# Tuning a Helical Minibinder Against a Glyoxalase-Family Protein

The target is a glyoxalase/bleomycin resistance/dioxygenase family protein from Eubacteriales.

Target sequence: MKITGFNPAIHTSDVESVLHLFEDLGFQQRHERDGLASESVDDTVEAVIRLKNEDGFALDIVKANGFPRDVTILRINVDDFDEAYKLFEERGFRNCMGEGNLIVSPYIKGARMESPSGFGIMLMQHLKG

Starting design, an 88-residue minibinder: SKRTAEEIIAEYDGYVDEAIEILKEQDPDFDEKAEKKSRKKAKKAVKYIAKAELADEEEARNDYADMPPELLGPQLHNLVIQVAAENN

Predicted structure:
Amino acid sequence: MKITGFNPAIHTSDVESVLHLFEDLGFQQRHERDGLASESVDDTVEAVIRLKNEDGFALDIVKANGFPRDVTILRINVDDFDEAYKLFEERGFRNCMGEGNLIVSPYIKGARMESPSGFGIMLMQHLKG
Amino acid sequence: SKRTAEEIIAEYDGYVDEAIEILKEQDPDFDEKAEKKSRKKAKKAVKYIAKAELADEEEARNDYADMPPELLGPQLHNLVIQVAAENN
């Protein structure tokens, strides 16, 4: 399999502070015209903001209220999810949703994985439909 | 056949209603407060489902398709997709 995407996903209850910092560092919100960036990041609704800079480095900011402290996970996109998932399990990574429970739609296949030491990885494949 | 964003949203609003009823039966901890929050997130998520179905560019489609499981969480998201598959 091939890595097709790799970026941090910052889970925070204070989206504005994180967003302001990365905008000052030269990152821009993707798809602003499509309303993704104009969505409210108010305390009652989770939101995801996807950022990229001119050199192509990407990150996500996720509004999340269920954690005692901000948590950064890695997003790892692959072109063969089944191969990657098997490799992760062979290395002792576990599916946080329960063994065999996947995120599936016509466009994605994924799982929230946890390393042996407890950090989160979002493992994803994008499907063409 | 080509559907409008409004038609896709209306269709998925129905799938969300059914999925939430299933979740309420399966999870005794899914209370009225959790349901209200989930319905609010579902309004956003269904818009992204419609955007993904109608997107012309691969990067945009992928970005939109990632949003529903993030907003709904995996359990409710998968129930919505399961309901959608069973009604086709």
């Amino acid at each position: 399999m091939k890595i097709t995407g790799f970026n941090p996903a910052i889970h925070t209850s204070d989206v504005e502070s994180v967003l302001h910092l990365f905008e000052d560092l030269g990152f821009q919100q993707r798809h602003e015209r499509d309303g993704l960036a104009s969505e409210s990041v108010d305390d009652t609704v989770e939101a995801v903001i996807r950022l990229k800079n001119e050199d192509g480095f990407a990150l996500d900011i996720v509004k999340a209220n269920g954690f005692p402290r901000d948590v950064t996970i890695l997003r790892i996109n692959v072109d063969d999810f089944d191969e990657a998932y098997k490799l992760f399990e062979e290395r002792g990574f576990r599916n946080c949703m329960g063994e065999g429970n996947l995120i599936v739609s016509p466009y994605i296949k994924g799982a929230r994985m946890e390393s042996p030491s407890g950090f989160g990885i979002m493992l994803m494949q994008h499907l063409k439909g | 056949s080509k559907r409008t964003a409004e038609e896709i949203i209306a269709e998925y609003d129905g799938y969300v209603d059914e999925a939430i009823e299933i979740l309420k039966e399966q999870d005794p901890d899914f209370d009225e407060k959790a349901e209200k929050k989930s319905r609010k997130k579902a309004k956003k998520a269904v818009k992204y489902i419609a955007k993904a179905e109608l997107a012309d560019e691969e990067e945009a489609r992928n970005d939109y398709a990632d949003m529903p499981p993030e907003l709904l969480g995996p359990q409710l998201h998968n129930l919505v997709i399961q309901v959608a598959a069973e009604n086709n």

All structures and binding changes described here were computed by a prediction model; none were measured in the lab.

## Helix 3 and the Val48 strand

Trial 1 combined Lys40Gln on helix 2 with Arg61Tyr and Asn62Lys on helix 3. Predicted binding was reduced relative to the parent sequence, which at this point was the starting design. Residue 40 had no lasting contact with the target before or after. Arg61 had packed on the target's Tyr107; Tyr61 kept that contact, added Lys128, and its side chain hydrogen-bonded to the backbone of Tyr107. Residue 62 stayed against the target's His126 as either Asn or Lys. Elsewhere, the binder's Glu70 lost its packing on the target's Val48. The contacts do not clearly explain the drop, and the mutations were not tested apart. The parent sequence was unchanged.

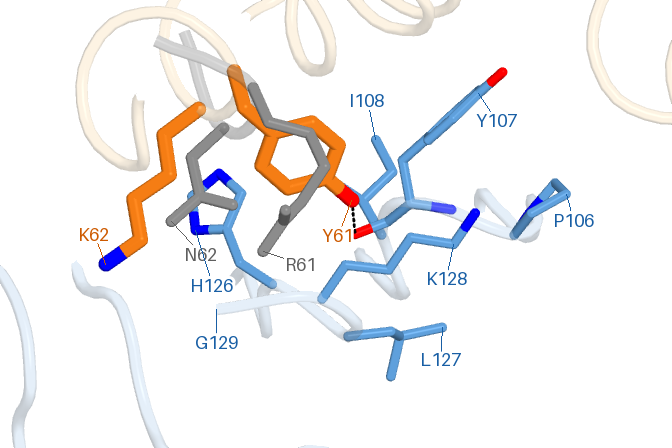
Arg61Tyr and Asn62Lys, with the old side chains in gray, the new ones in orange, and target residues Pro106, Tyr107, Ile108, His126, Lys128 and their neighbors in blue. The close-ups each come from a single predicted structure, whose polar contacts are dashed; a bond that most other predictions lack is treated as absent in the text.

Trial 2 made a single mutation, Glu70Ala, on helix 3. It outperformed the parent sequence in silico. Glu70 had packed on Val48, an apolar residue on one of the target's strands. Ala70 reached less far, only grazing the target's Glu46 and Val48. The prediction improved although contact shrank, perhaps because a charged side chain no longer had to sit against an apolar valine. Glu70Ala was carried forward into the parent sequence.

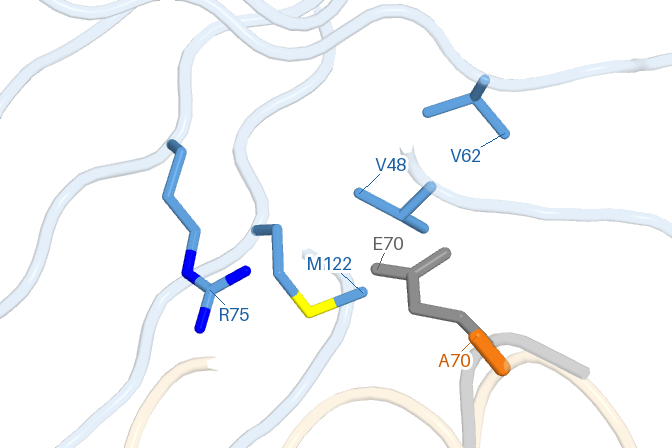
Glu70Ala, shown with target residues Val48, Val62, Arg75 and Met122.

Trial 3 placed Ala70Phe on helix 3 together with Pro74Gly and His77Phe on helix 4. The combination was predicted to destabilize the complex. Phe70 packed on the target's Val48 and Val62, where Ala70 had made only light contact. Phe77 packed on the target's Ile103 and Ser105, which His77 had merely brushed. Residue 74 went the other way: Pro74 had packed on the target's Met97, whereas Gly74 made only faint contact with Met97 and Ile103. Glycine's lack of a side chain may have contributed to the loss, but the trial cannot separate it from the two phenylalanines. None of these mutations was kept.

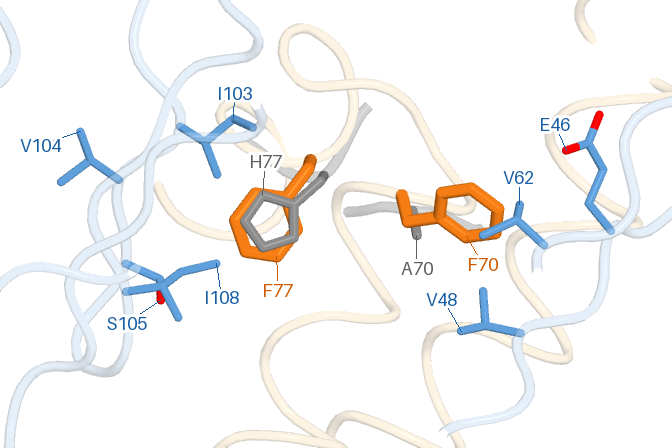
His77Phe and Ala70Phe, shown with target residues Glu46, Val48, Val62, Ile103, Val104, Ser105 and Ile108.

Trial 4 changed neighboring helix 3 positions with Tyr64Asn, Ala65Thr and Met67Ser. This set was computed to be highly unfavorable. In the parent sequence, Tyr64 packed on the target's His31, Ala65 on its Tyr107, and Met67 on its Val48. The model gave no dependable arrangement for the variant, so its new contacts cannot be read. One plausible factor is that small, polar Asn and Ser offer less apolar surface than Tyr and Met. How much each mutation contributed is unknown, and the parent sequence stood.

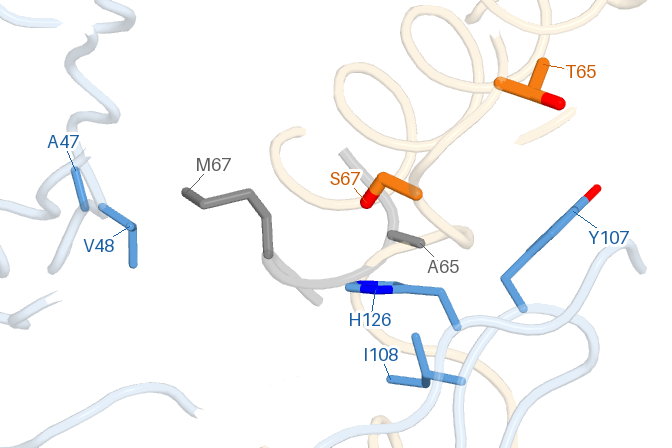
Met67Ser and Ala65Thr, with the variant laid onto the pose of the parent sequence, near target residues Ala47, Val48, Tyr107, Ile108 and His126.

## Helix 4 and the Ile103 to Tyr107 stretch

Trial 5 joined Pro69Leu, near the end of helix 3, with His77Tyr and Ile81Phe on helix 4. Predicted binding was greatly improved. Leu69 kept the packing on the target's Ile103 but not the contact Pro69 had made with Ile108. Tyr77 packed on the target's Ile103 and Ser105 and hydrogen-bonded to Ser105, where His77 had touched only lightly. Ile81 had packed on Ser105 alone; Phe81 also covered the target's Pro106 and Tyr107. Away from these sites, the binder's Lys47 gained a salt bridge with the target's Glu39, while Tyr64 lost its contact with His31. The broader aromatic surface on helix 4 probably helped, though the trial credits no single mutation. All three were carried forward.

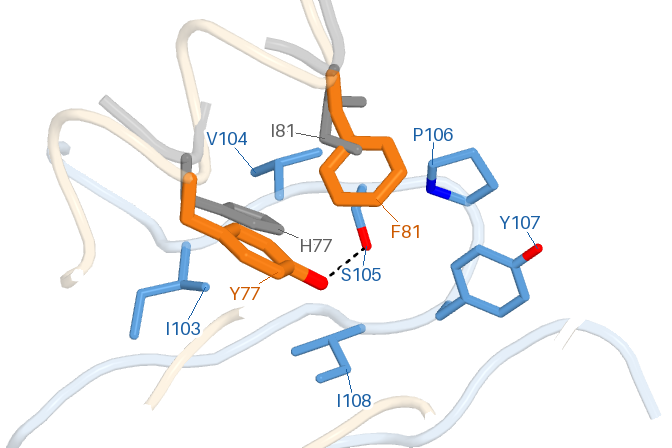
Ile81Phe and His77Tyr, shown with target residues Ile103, Val104, Ser105, Pro106, Tyr107 and Ile108.

Trial 6 introduced two acids, Met67Glu on helix 3 and Asn78Glu on helix 4. The pair underperformed the parent sequence in silico. Met67 had packed on the target's Val48; Glu67 instead packed on the target's Arg50 and formed a salt bridge with it. At the same time, the binder's Asp63 and Asp66 lost their own salt bridges with Arg50. The Asn78 side chain had hydrogen-bonded to the backbone of the target's Leu102 and Val104, and Glu78 kept only the bond to Val104. It may be that the new charge at 67 mostly displaced attractions already present. The two mutations were not separated, and neither was kept.

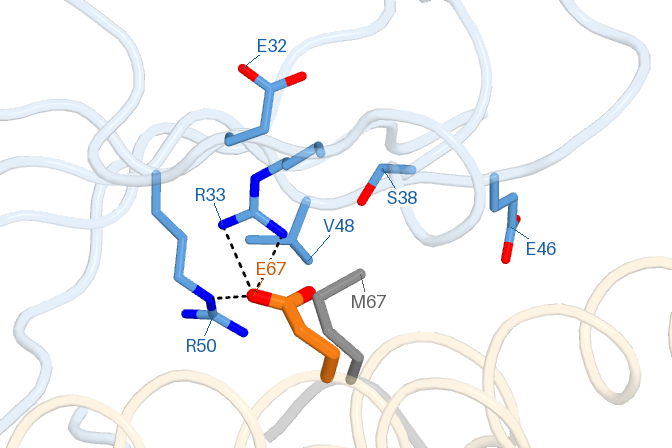
Met67Glu, shown with target residues Glu32, Arg33, Ser38, Glu46, Val48 and Arg50.

Trial 7 tested Tyr77Asn on helix 4 by itself. The mutation was expected to reduce affinity. Tyr77 had packed on the target's Ile103 and Ser105 and hydrogen-bonded to Ser105. Asn77 lost the hydrogen bond and only skimmed Ile103 and Val104. A small polar side chain likely covers the apolar Ile103 less well than an aromatic ring does. With nothing else mutated, the drop can be assigned to this position. Tyr77 remained in the parent sequence.

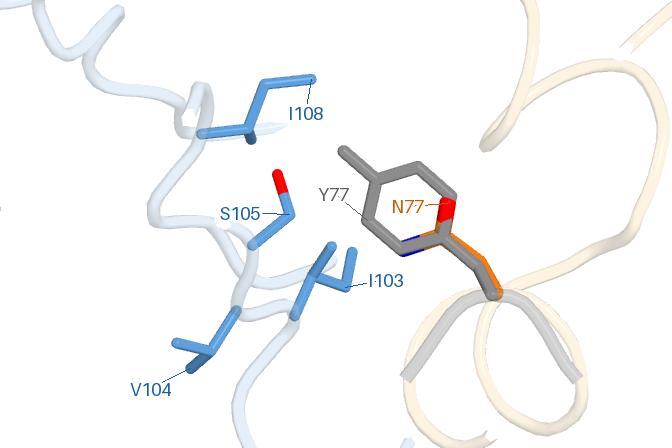
Tyr77Asn, shown with target residues Ile103, Val104, Ser105 and Ile108.

## Helix 2 and the charged face of helix 3

Trial 8 tested Ala52Arg on helix 2. Predicted binding was essentially unchanged. Both Ala52 and Arg52 packed on the target's Tyr107, and the arginine side chain added hydrogen bonds to the backbone of the target's Leu127 and Lys128. Nearby, the binder's Glu53 gained a hydrogen bond to Tyr107, and Ala65 packed on Ile108. Perhaps the new polar contacts did little more than replace interactions with water. The parent sequence kept Ala52.

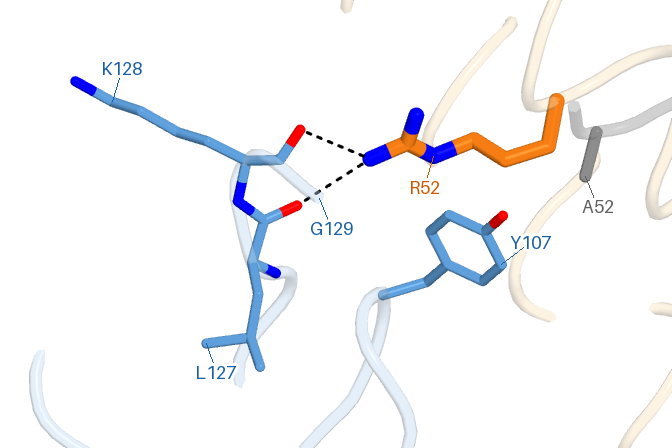
Ala52Arg, shown with target residues Tyr107, Leu127, Lys128 and Gly129.

Trial 9 paired Pro68Ala with Ala70Phe, both on helix 3. Together they were predicted to stabilize the complex. Residue 68 had no lasting contact with the target in either form. Ala70 had packed on the target's Val48, while Phe70 covered Val48, Arg50, Asp60 and Val62. The whole pose shifted: the binder's Tyr64 returned to the target's His31, and Lys47 lost its salt bridge with Glu39. The large apolar ring against the two valines is a reasonable explanation, but a contribution from Pro68Ala cannot be excluded. Ala70Phe had also been part of the unfavorable set in trial 3, so its value may depend on its companions. Both mutations joined the parent sequence.

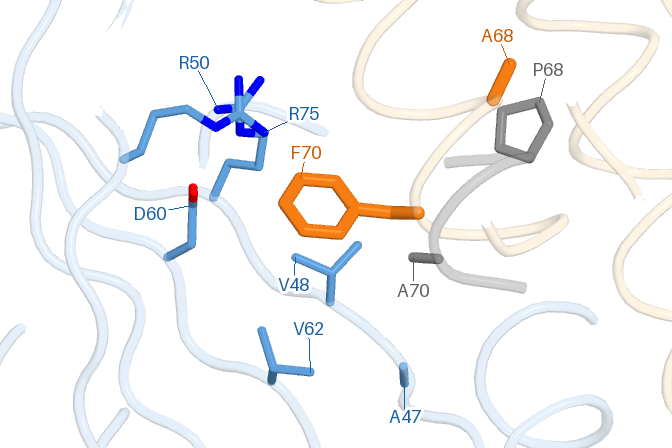
Ala70Phe and Pro68Ala, shown with target residues Ala47, Val48, Arg50, Asp60, Val62 and Arg75.

Trial 10 made Tyr48Phe on helix 2, which removes only a hydroxyl group. The model scarcely distinguished the variant from the parent sequence. Tyr48 had lightly touched the target's His31, and Phe48 packed on it more fully. The hydroxyl had no contact of note with the target, which may be why its removal mattered so little. Tyr48 was retained.

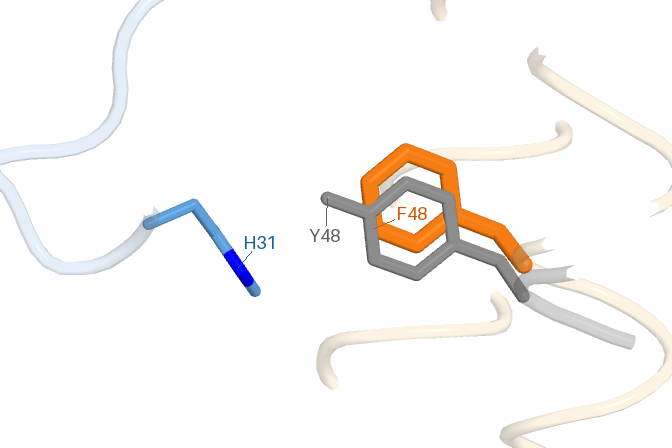
Tyr48Phe, shown with target residue His31.

Trial 11 replaced a run of helix 3 side chains with Asp63Tyr, Ala65Leu and Asp66Ile. Affinity was expected to fall sharply. Asp63 had formed salt bridges with the target's Arg30 and Arg50 and hydrogen-bonded to His31. Asp66 had formed salt bridges with Arg50 and Arg75 and hydrogen-bonded to His126. Tyr63 only packed on Arg50, and Ile66 only on His126, while Leu65 kept Ala65's contacts with the target's Tyr107 and Ile108. The pose also shifted. Losing two negative charges that faced the target's arginines is the likeliest cause, although Ala65Leu was part of the same set. The parent sequence kept all three original residues.

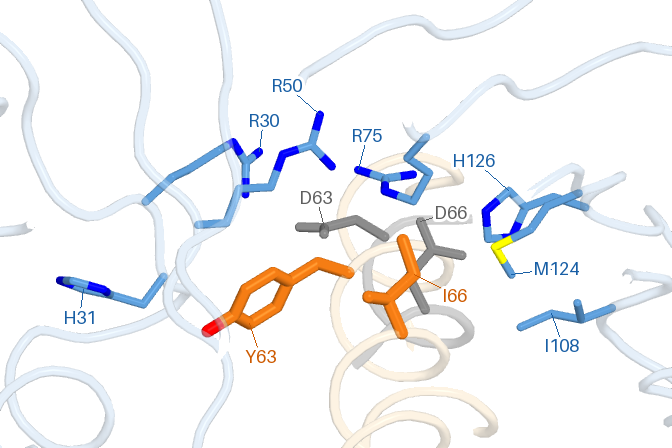
Asp66Ile and Asp63Tyr, shown with target residues Arg30, His31, Arg50, Arg75, Ile108, Met124 and His126.

## Phe70, Phe81 and their surroundings

Trial 12 combined Glu53Asn on helix 2, Phe70Glu on helix 3 and Phe81Ser on helix 4. The set was computed to be strongly unfavorable. Asn53 gained a hydrogen bond to the target's Tyr107. Glu70 formed a salt bridge with the target's Arg75 but kept only the packing on Val48, giving up Arg50, Asp60 and Val62. Ser81 still met Ser105 but no longer reached the target's Pro106 or Tyr107. The loss of two large aromatic side chains probably outweighed the polar gains, though their shares cannot be divided. No change was carried forward.

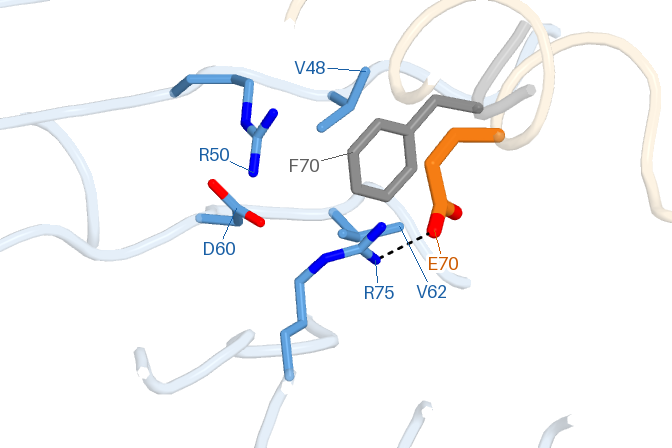
Phe70Glu, shown with target residues Val48, Arg50, Asp60, Val62 and Arg75.

Trial 13 made the single mutation Phe81Leu on helix 4. Predicted binding was reduced. Leu81 still packed on the target's Ser105 and Pro106 but lost Tyr107, and the binder's Phe70 lost its contact with Asp60. Leucine is apolar too, so the smaller size and missing aromatic ring are the likely difference. Phe81 stayed in the parent sequence.

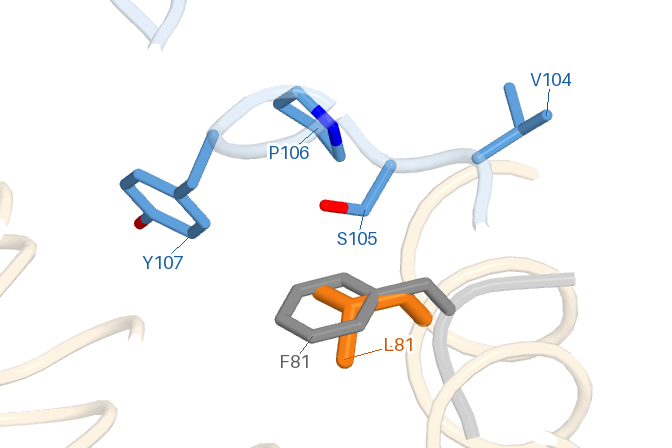
Phe81Leu, shown with target residues Val104, Ser105, Pro106 and Tyr107.

Trial 14 coupled Leu69Phe on helix 3 with Phe81Ile on helix 4. The double mutant was predicted to destabilize the complex severely. Phe69 kept the packing on the target's Ile103 and Ile108 and extended to Met122 and Met124. Ile81, by contrast, held only Ser105, losing Pro106 and Tyr107. The binder's Asn78 also lost its hydrogen bond to the backbone of Val104. The shrinkage at 81 fits the decline, but the contacts do not show whether the bulkier residue at 69 added to it. The parent sequence was unchanged.

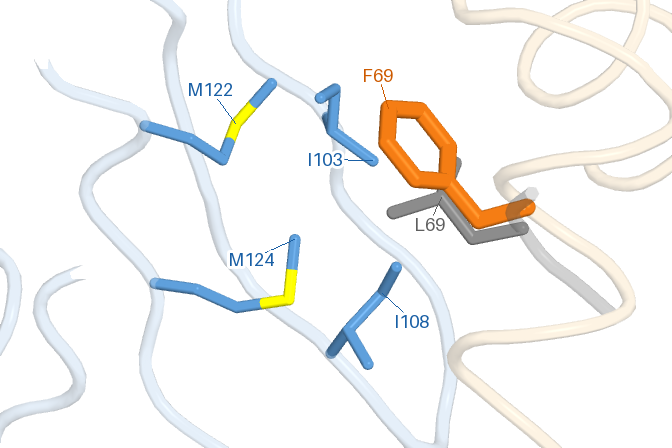
Leu69Phe, shown with target residues Ile103, Ile108, Met122 and Met124.

Trial 15 joined Lys37Tyr on helix 2 with Tyr77Val on helix 4. This pair underperformed in silico. Residue 37 was peripheral in both forms: Lys37 came near the target's Asp43, and Tyr37 near its Val45 and Asn65. Val77 kept only a slight contact with Ile103, without the packing on Ser105 or the hydrogen bond that Tyr77 had made. The loss of tyrosine's reach at 77 is the more likely cause, in line with trial 7. Neither mutation was adopted.

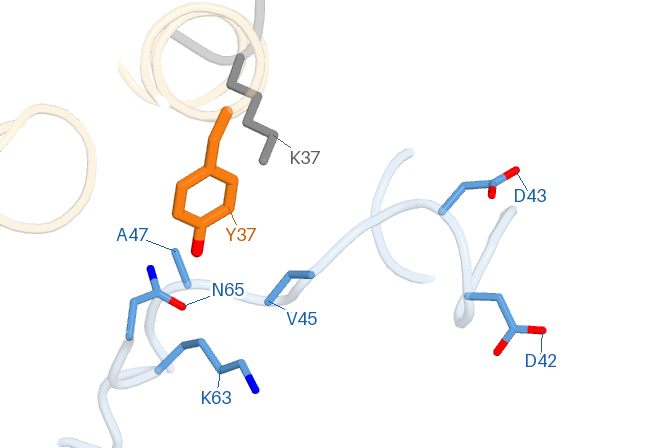
Lys37Tyr, shown with target residues Asp42, Asp43, Val45, Ala47, Lys63 and Asn65.

Trial 16 combined Glu53Tyr on helix 2 with Glu59Lys on helix 3. Predicted binding held level. Residue 53 made only slight contact with the target's Tyr107 in both forms. Glu59 had formed a salt bridge with the target's Lys52, and Lys59 made no lasting contact. That salt bridge may therefore contribute little, unless Tyr53 offset its loss. The parent sequence stood.

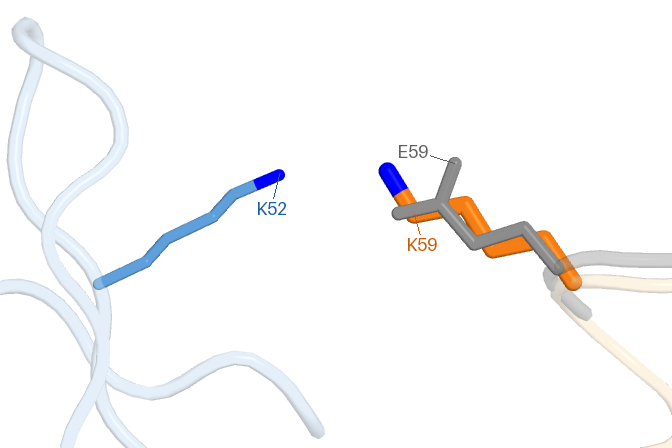
Glu59Lys, shown with target residue Lys52.

The best design overall was thus the parent sequence established in trial 9. It carried Pro68Ala, Pro69Leu, Glu70Phe, His77Tyr and Ile81Phe, and its predicted binding was far better than that of the starting design.

Final design: SKRTAEEIIAEYDGYVDEAIEILKEQDPDFDEKAEKKSRKKAKKAVKYIAKAELADEEEARNDYADMALFLLGPQLYNLVFQVAAENN

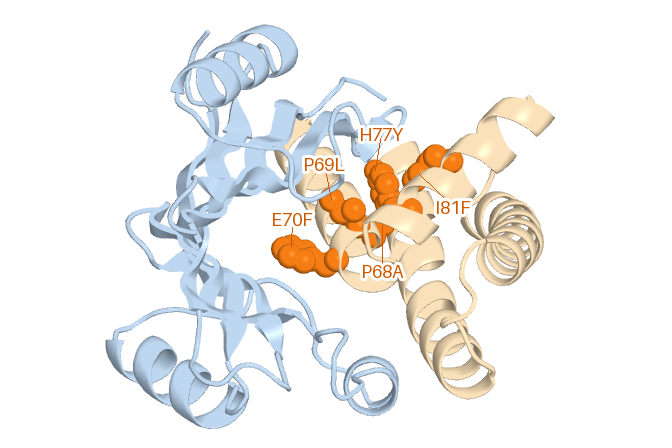
The whole final complex, with the target in pale blue, the binder in pale orange, and the side chains that differ from the starting design as orange spheres.

## What this target wants from a binder

The predictions favor aromatic side chains on helix 4. Position 81 wants Phe against the target's Ser105, Pro106 and Tyr107: Leu alone was worse, and Ile and Ser appeared in much worse combinations. Position 77 wants Tyr against Ile103 and Ser105. Asn alone was worse, as was a pair containing Val; whether the hydroxyl is essential remains open, because Phe77 was tried only in a mixed set.

On helix 3, position 70 favors an apolar residue beside the target's Val48 and Val62. Ala improved on Glu, and Phe improved further when paired with Pro68Ala. Leu69 belongs to the favored design, but its own contribution was never isolated.

Positions 63 and 66 favor Asp, whose negative charges face the target's Arg30, Arg50 and Arg75. Replacing both, along with Ala65, was strongly unfavorable. Met67 is also best left alone, since Ser and Glu each appeared in losing combinations.

Helix 2 looks more forgiving: Tyr48Phe and Ala52Arg changed little. The main things to avoid are a charge at 70, small or polar replacements at 77 and 81, and the loss of the acids facing the arginines. An added hydrogen bond or salt bridge did not reliably improve the prediction, especially when it cost apolar contact.